# Editing a minibinder against a phage metallopeptidase domain

We began with a 63-residue minibinder, two helices preceded by a long tail, lying against a phage metallopeptidase domain-containing protein from a Spirochaetota bacterium. All the structures and binding changes here are a model's predictions, not experimental observations.

The target sequence: MAGDTINLSDFMTFLLQDIITATPLFSHIDMNRVLVCSAYNKKVTGGGIFAKVVPLRFENGVTVKKFRNHWYAFPKIMNNGFEILYIVYFYIPRYFDLPAYEKLNVAFHELYHINPEFNGDVRRMGAYKFSHGYSKEHFNNQFKDELSHYYNKIKNTPLYAILEMNFAQIAEHFETVYTRNMKVPRPKKIKDT

The starting binder: MVRRYRSSSRSSSGSGLTADILDELIETATDQIEQMKSQGASEEFIESLTNLLESLKRARRRL

A model of the two together, with the target as the first chain:
């Protein structure tokens, strides 16, 4: 192992597991089938994205889908005998530059996107997110009590102290900061027979 | 793939996370690792948590 290092993807893996353990709303999520990665944003002014969940199966968890006379499937990604069903990306540095409560809000938002059946599809709400705020607020209202409860559990703990650090502060404290990067998998056309 | 970010240009001071904060984080991460092992978590999931734990321990020893 390198000397004084931190891998922020490993930190977020730890955080997401702690949230899941503490939050019955997310009891369907098995982190053995979730890979946590980071993405790099170049300078983006205004409201960009801070995180993203990428499902690795199609609607209702089906493994193949027909589109315009061709069959498609996601590449199968294995993690020591477990098929990965989701990749959660956190954008660097933007996610870590959020206020601590907003870091939690974003983490809850991404976990809430995972389908309750945990089948490799995203949660279907009947309505899609709009570009204006009321749709995002409706989505976030579905977990706001759980978020508040978790916040109150950790707000006076050392876990929250790390969440209060921005990216520069983390980089000052640790000699080397790593993240796990993976190109976002896309569906690939499969053999027609 | 792991992406490296340089930190040496910013600070060599020991300020930031205190010894007490790091001690409690180490305890929490240790407990999570033990819990996940007992639940049969994959080697790679445990390795991810262990890497975090070792990073916290190294930061603690620098204090």
């Amino acid at each position: 192992m390198a000397g004084d290092t931190i891998n922020l993807s490993d930190f977020m893996t730890f955080l997401l597991q702690d949230i899941i353990t503490a939050t019955p709303l997310f009891s369907h999520i098995d982190m053995n089938r979730v890979l946590v990665c980071s993405a790099y944003n170049k300078k983006v002014t205004g409201g960009g994205i801070f995180a993203k969940v990428v499902p690795l199966r199609f609607e209702n968890g089906v493994t193949v889908k027909k589109f315009r006379n061709h069959w498609y499937a996601f590449p199968k990604i294995m993690n020591n005998g477990f098929e990965i069903l989701y990749i959660v990306y956190f954008y660097i540095p933007r996610y870590f530059d959020l206020p601590a409560y907003e870091k939690l809000n974003v983490a809850f938002h991404e976990l809430y996107h995972i389908n309750p059946e945990f089948n490799g599809d995203v949660r279907r709400m009947g309505a899609y997110k709009f570009s204006h705020g009321y749709s995002k607020e409706h989505f976030n209202n579905q977990f706001k009590d759980e978020l508040s409860h978790y916040y109150n559990k950790i707000k006076n703990t050392p876990l929250y102290a790390i969440l209060e650090m921005n990216f520069a502060q983390i980089a000052e404290h640790f000699e080397t900061v790593y993240t796990r990067n993976m190109k976002v998998p896309r569906p690939k056309k499969i053999k027609d027979t | 793939m792991v992406r490296r970010y340089r930190s040496s240009s910013r600070s060599s001071s020991g300020s930031g996370l205190t010894a007490d904060i790091l001690d409690e984080l180490i305890e929490t991460a240790t407990d999570q690792i033990e819990q996940m092992k007992s639940q049969g978590a994959s080697e790679e999931f445990i390795e991810s948590l262990t890497n975090l734990l070792e990073s916290l321990k190294r930061a603690r020893r620098r204090l």

The binder's first helix lay across the target's Pro158, Leu159 and Ile162 and reached Phe14 and Gln17. Its second helix covered the target's Ile6, Phe11, Thr13 and Phe14, ending in a salt bridge to Asp4. The tail ran along the target from Val177 to Asn181, making backbone hydrogen bonds.

Each variant was built on the best design so far, which I'll call the parent sequence. Edited residues always belong to the binder, and the partners they touch belong to the target.

## L25I and E44H

Leu25, in the first helix, rested on Pro158, Leu159 and Ile162. Glu44, in the second, touched Asn79 and hydrogen-bonded to the backbone of Asn80. Predicted affinity was lower with these edits. The model could not place the variant reliably, though isoleucine's branch near the backbone may have fitted poorly.

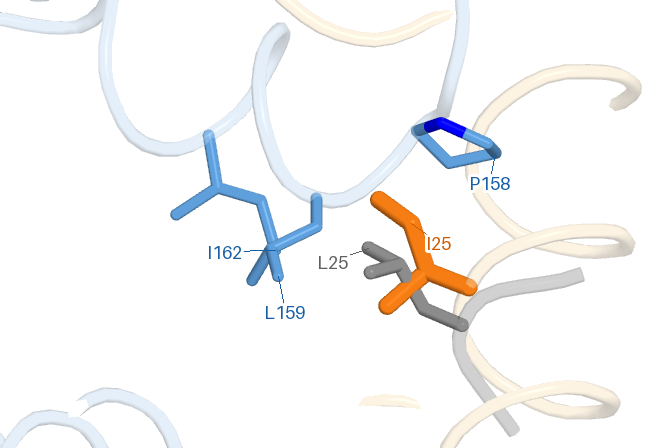
L25I beside the target's Pro158, Leu159 and Ile162, with the old side chain gray, the new one orange and target residues blue. These views use one predicted model apiece and draw its polar contacts as dashes; some don't hold up in repeat predictions, and the text doesn't count them.

## E43D and L52M

Both edits fell in the second helix, where Glu43 grazed Asn80 and Leu52 sat against Ile6, Phe11 and Phe14. The pair was predicted to weaken binding, and left the pose uncertain. Perhaps flexible methionine suited that hydrophobic patch less than leucine, but we can't separate it from E43D.

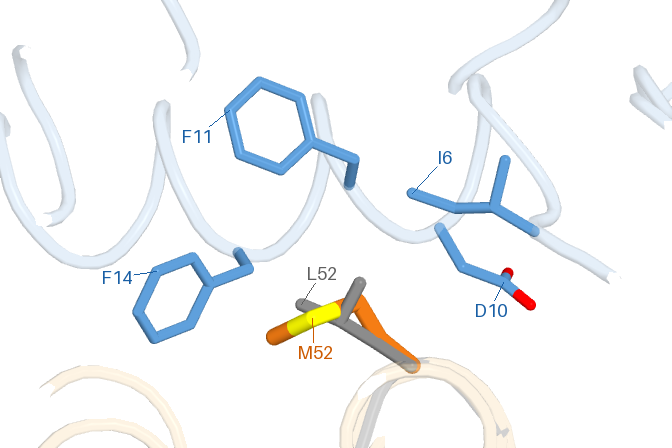
L52M with the target's Ile6, Asp10, Phe11 and Phe14.

## I21Y and S42Q

Ile21 met Pro158 and Ala161. Ser42, between the helices, touched Phe82 and hydrogen-bonded through its backbone to Asn32. This variant was predicted to destabilize the complex. No dependable structure emerged; both replacements were larger, so crowding is one possibility.

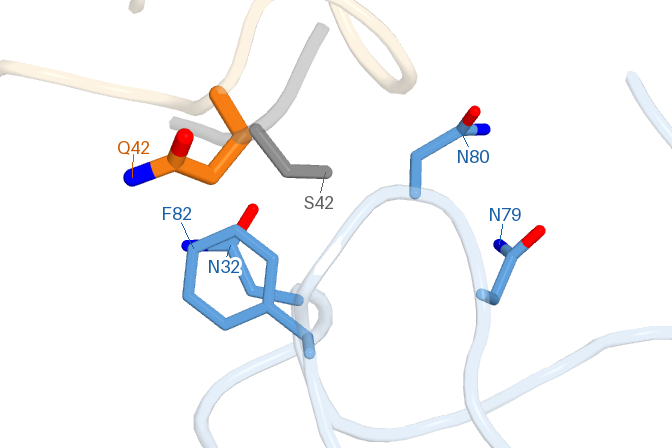
S42Q with the target's Asn32, Asn79, Asn80 and Phe82.

## Y5I and S42H

In the tail, Tyr5 lay against Ile92, Phe167, Val177 and Thr179, with a backbone hydrogen bond to Val177. It was replaced together with Ser42, the neighbor of Asn32 and Phe82. Predicted affinity fell, and the placement was unclear. Position 42 may prefer a small residue, although neither replacement there was made alone.

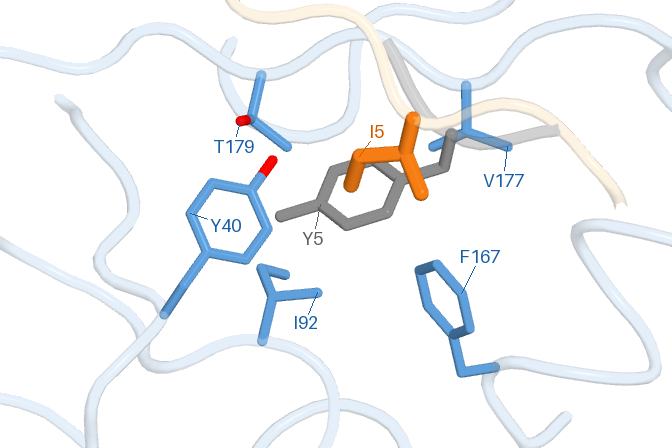
Y5I with the target's Tyr40, Ile92, Phe167, Val177 and Thr179.

## N51D

Here we had a single edit, at a second-helix asparagine that only brushed Asp10. It was predicted to weaken binding. There was no trustworthy pose to inspect, but a new negative charge beside the target's aspartate could well be repelled.

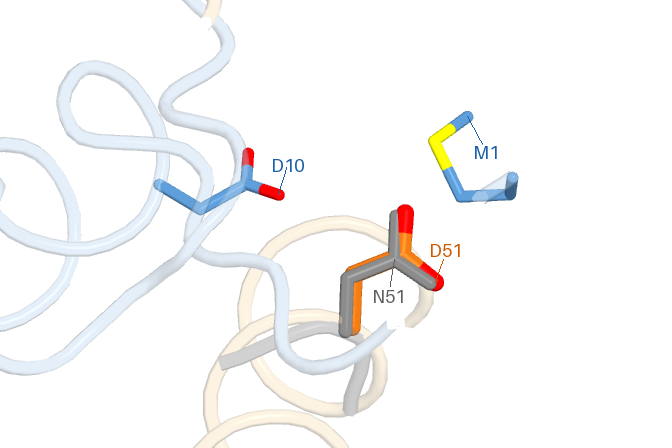
N51D with the target's Met1 and Asp10.

## E44D and L56F

We were still working from the starting design, with Glu44 against Asn79 and Asn80, and Leu56 making no lasting contact from the second helix. These edits were predicted to stabilize the complex greatly, and the variant became the parent sequence.

Phe56 now reached Ile162 and Phe174. The shorter Asp44 stayed beside both asparagines but gave up the hydrogen bond, while the binder's Leu25 lost touch with Leu159. A plausible reading is that the aromatic ring covered hydrophobic surface that leucine had left unused, though the gain belongs to the pair.

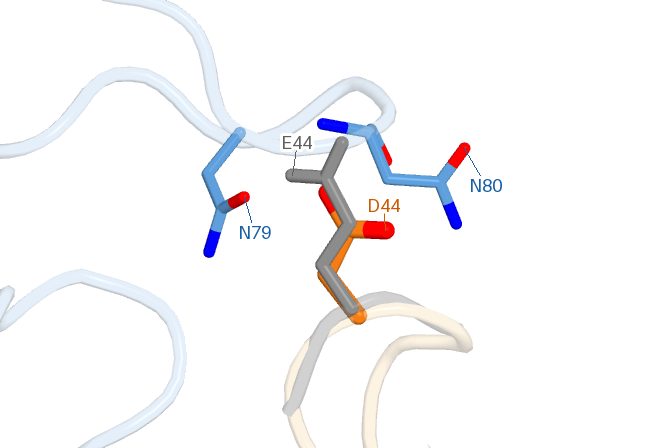
E44D with the target's Asn79 and Asn80.

## Y5I and S12R

On this new background, Tyr5 still lay on Ile92, Phe167, Val177 and Thr179, and Ser12, farther along the tail, skimmed Glu172. Predicted affinity was essentially unchanged, so the parent sequence stayed.

Ile5 kept only Ile92 and the backbone bond to Val177, Arg12 hardly engaged Glu172, and the binder's Ala59 slipped off Phe174. The tyrosine's packing apparently mattered less than its extent suggested.

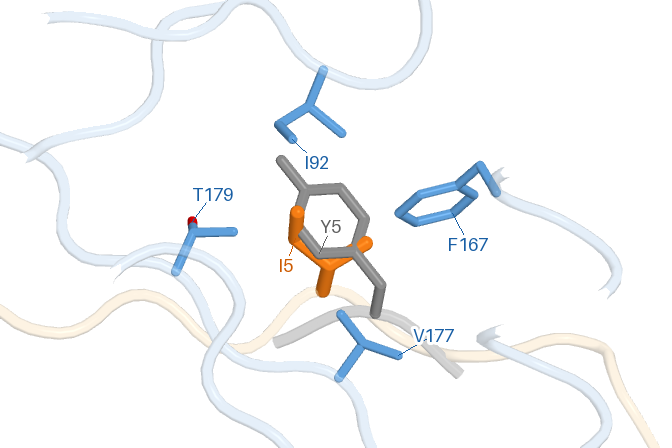
Y5I with the target's Ile92, Phe167, Val177 and Thr179.

## A41N and R62L

Ala41, in the connecting loop, was just within reach of Asn32. Arg62, near the binder's C-terminus, formed the salt bridge with Asp4. Together the edits were predicted to weaken binding sharply. The model settled on no clear arrangement. Leucine cannot pair with a carboxylate, which offers a likely explanation, although A41N may have contributed.

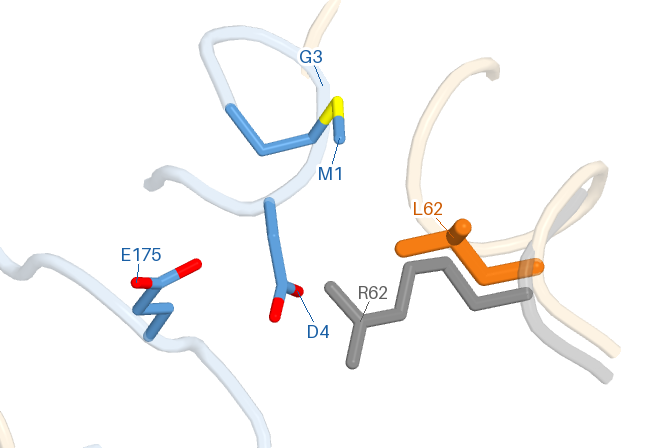
R62L with the target's Met1, Gly3, Asp4 and Glu175.

## R6Y

Arg6 sat in the tail, in glancing contact with Glu175. Making it tyrosine left predicted affinity about where it was, and the edit was not kept.

Tyr6 settled against Tyr40, Phe167 and Val177, with a backbone hydrogen bond to Val177. Meanwhile the binder's first three residues lost contacts with Asn181, Tyr178 and Thr179. The tail seems to have shifted, trading one set of interactions for another.

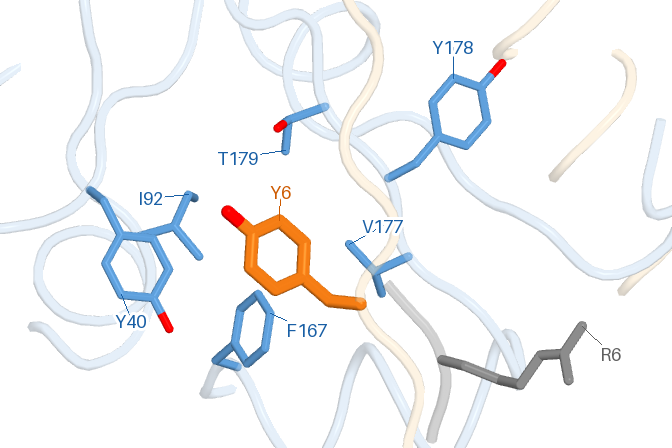
R6Y, with the old binder overlaid on the new pose, near the target's Tyr40, Ile92, Phe167, Val177, Tyr178 and Thr179.

## Y5Q and E43L

We returned to Tyr5, on its patch around Phe167 and Val177, and Glu43, at the fringe of Asn80. This combination was predicted to strengthen binding, and it became the parent sequence.

Yet Gln5 held no consistent contact, the binder's Arg3 no longer packed against Asn181, and Leu43 still only grazed Asn80. The contacts don't explain the gain. They do suggest that the tail's grip was dispensable.

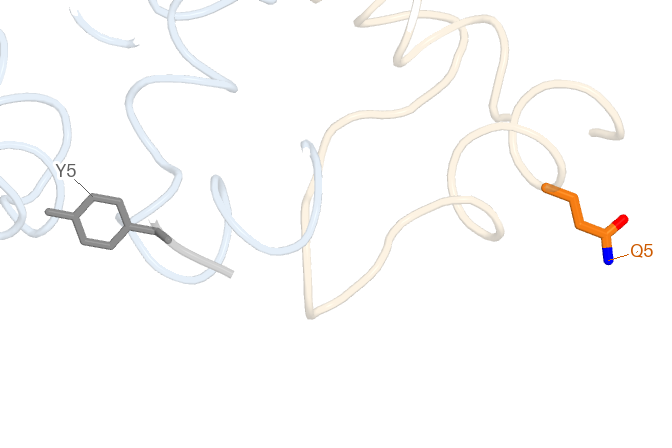
Y5Q, with the old binder overlaid on the new pose and no target residue near enough to draw.

## L17K and F45T

Leu17, just before the first helix, nestled among Ile162, Met165, His173 and Phe174. Phe45, in the second helix, covered Thr13, Gln17 and Met31. Predicted affinity was much lower, with no reliable pose. A charge in largely nonpolar surroundings and the loss of a broad ring could each have been costly.

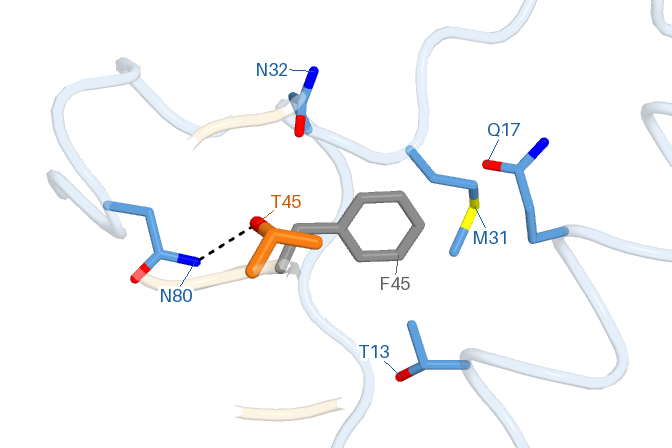
F45T with the target's Thr13, Gln17, Met31, Asn32 and Asn80.

## L25A and F45Q

Leu25 by now touched Pro158 and Ile162, while Phe45 still covered Thr13, Gln17 and Met31. Replacing both was predicted to destabilize the complex severely. The binding geometry was unresolved, but both edits removed hydrophobic bulk. Each position had now appeared in two unfavorable variants, always with a second edit alongside.

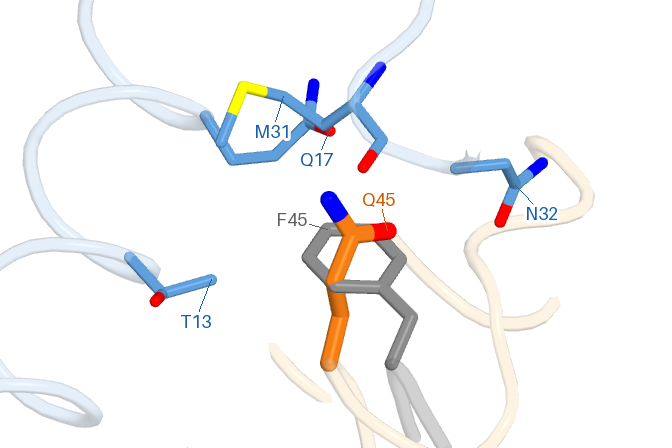
F45Q with the target's Thr13, Gln17, Met31 and Asn32.

## S13H and S55F

Ser13, in the tail, had no regular partner. Ser55, in the second helix, touched Ile6 and hydrogen-bonded to the backbone of Thr5. The variant was predicted to weaken binding substantially, and could not be positioned with confidence. I would suspect Phe55, which lacks the hydroxyl and needs far more room, but that remains an inference.

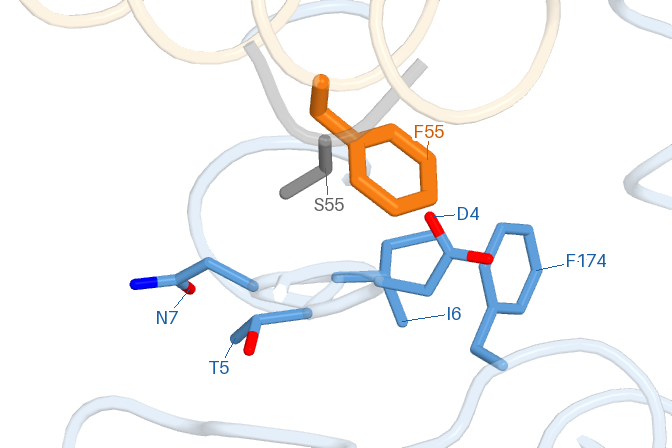
S55F with the target's Asp4, Thr5, Ile6, Asn7 and Phe174.

## N51Y and R62Y

These edits put tyrosines in place of Asn51, at the edge of Asp10, and Arg62, the partner of Asp4. Predicted affinity dropped steeply, again without a convincing pose. Both variants that removed this arginine fared much worse, which fits an important salt bridge without isolating its contribution.

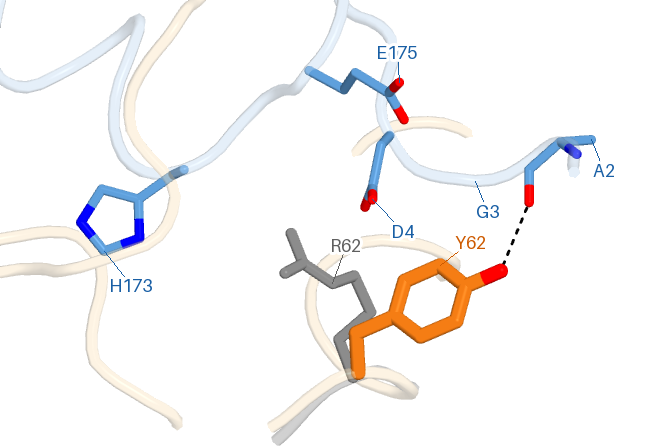
R62Y with the target's Ala2, Gly3, Asp4, His173 and Glu175.

## T28M

Thr28, in the first helix, touched only Phe14. Changing it to methionine was predicted to stabilize the complex, and the edit joined the parent sequence.

Met28 kept Phe14 and also reached Pro158 and Leu159. Because it came alone, we can credit this edit. Its longer, nonpolar side chain probably filled the space between two target helices, and methionine also suits a helix better than threonine does.

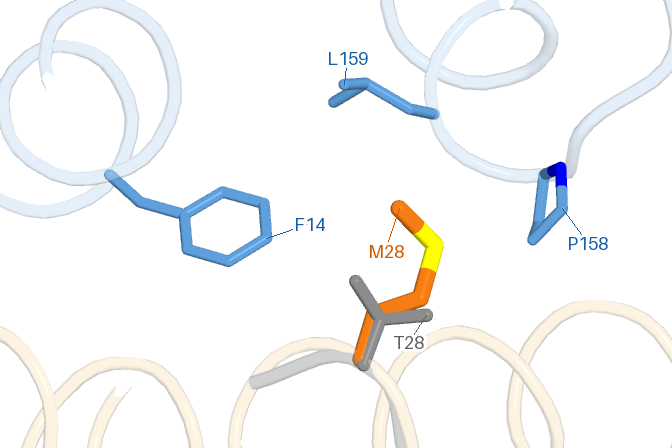
T28M with the target's Phe14, Pro158 and Leu159.

## R4W

Arg4, in the tail, no longer had a stable partner. Tryptophan there made no appreciable difference to predicted affinity, and was not carried forward.

Trp4 packed against Tyr40, Ile92, Phe167 and Val177 and made the familiar backbone bond to Val177. Perhaps the cost of pinning down a flexible tail offset those contacts.

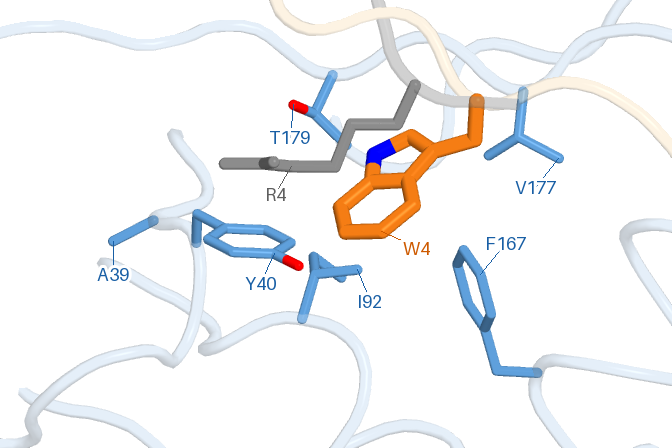
R4W with the target's Ala39, Tyr40, Ile92, Phe167, Val177 and Thr179.

## The resulting design

The best design overall was the T28M variant, which also carried E44D, L56F, Y5Q and E43L.

Its sequence: MVRRQRSSSRSSSGSGLTADILDELIEMATDQIEQMKSQGASLDFIESLTNLLESFKRARRRL

Its predicted affinity was much higher than the starting design's. The interface was confidently modelled, and involved no steady contacts from the binder's first sixteen residues.

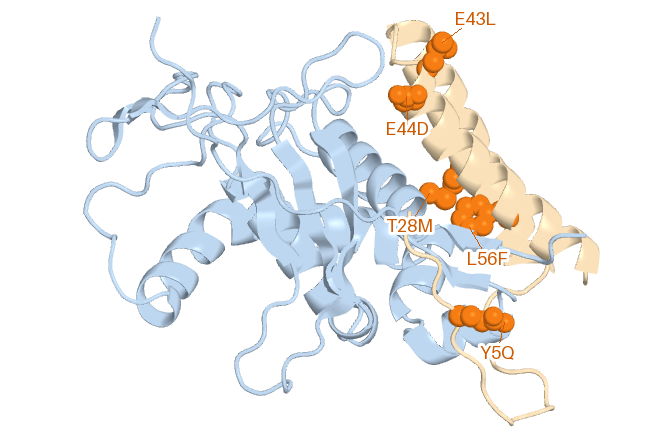
The whole final complex, with the target pale blue, the binder pale orange and side chains that differ from the start as orange spheres.

## What this target wants

The predictions favored hydrophobic coverage of the target's Phe11, Phe14, Pro158, Leu159, Ile162 and Phe174. On the binder, that meant aliphatic residues at 17, 21, 25, 49 and 52, a long nonpolar side chain at 28, and phenylalanine at 45 and 56, with the one at 45 over the target's Thr13, Gln17 and Met31. Methionine at 28 had the most direct support, since the other preferences rested on paired edits or on contacts alone.

Around that core, the favored designs kept specific polar partners. The binder's Arg62 paired with the target's Asp4, Ser55 and Arg58 with Thr5, Ser48 with Asp10, and Gln32 with the backbone of Phe14. A small Ser42 sat beside the target's Asn32.

The predictions argued against a negative charge at binder position 51 and, less directly, against bulk at 42 or 55, smaller or polar replacements in the hydrophobic core, and removal of Arg62. Aromatic residues added to the tail made new contacts without a predicted gain, so the more promising place to add packing was on the helices.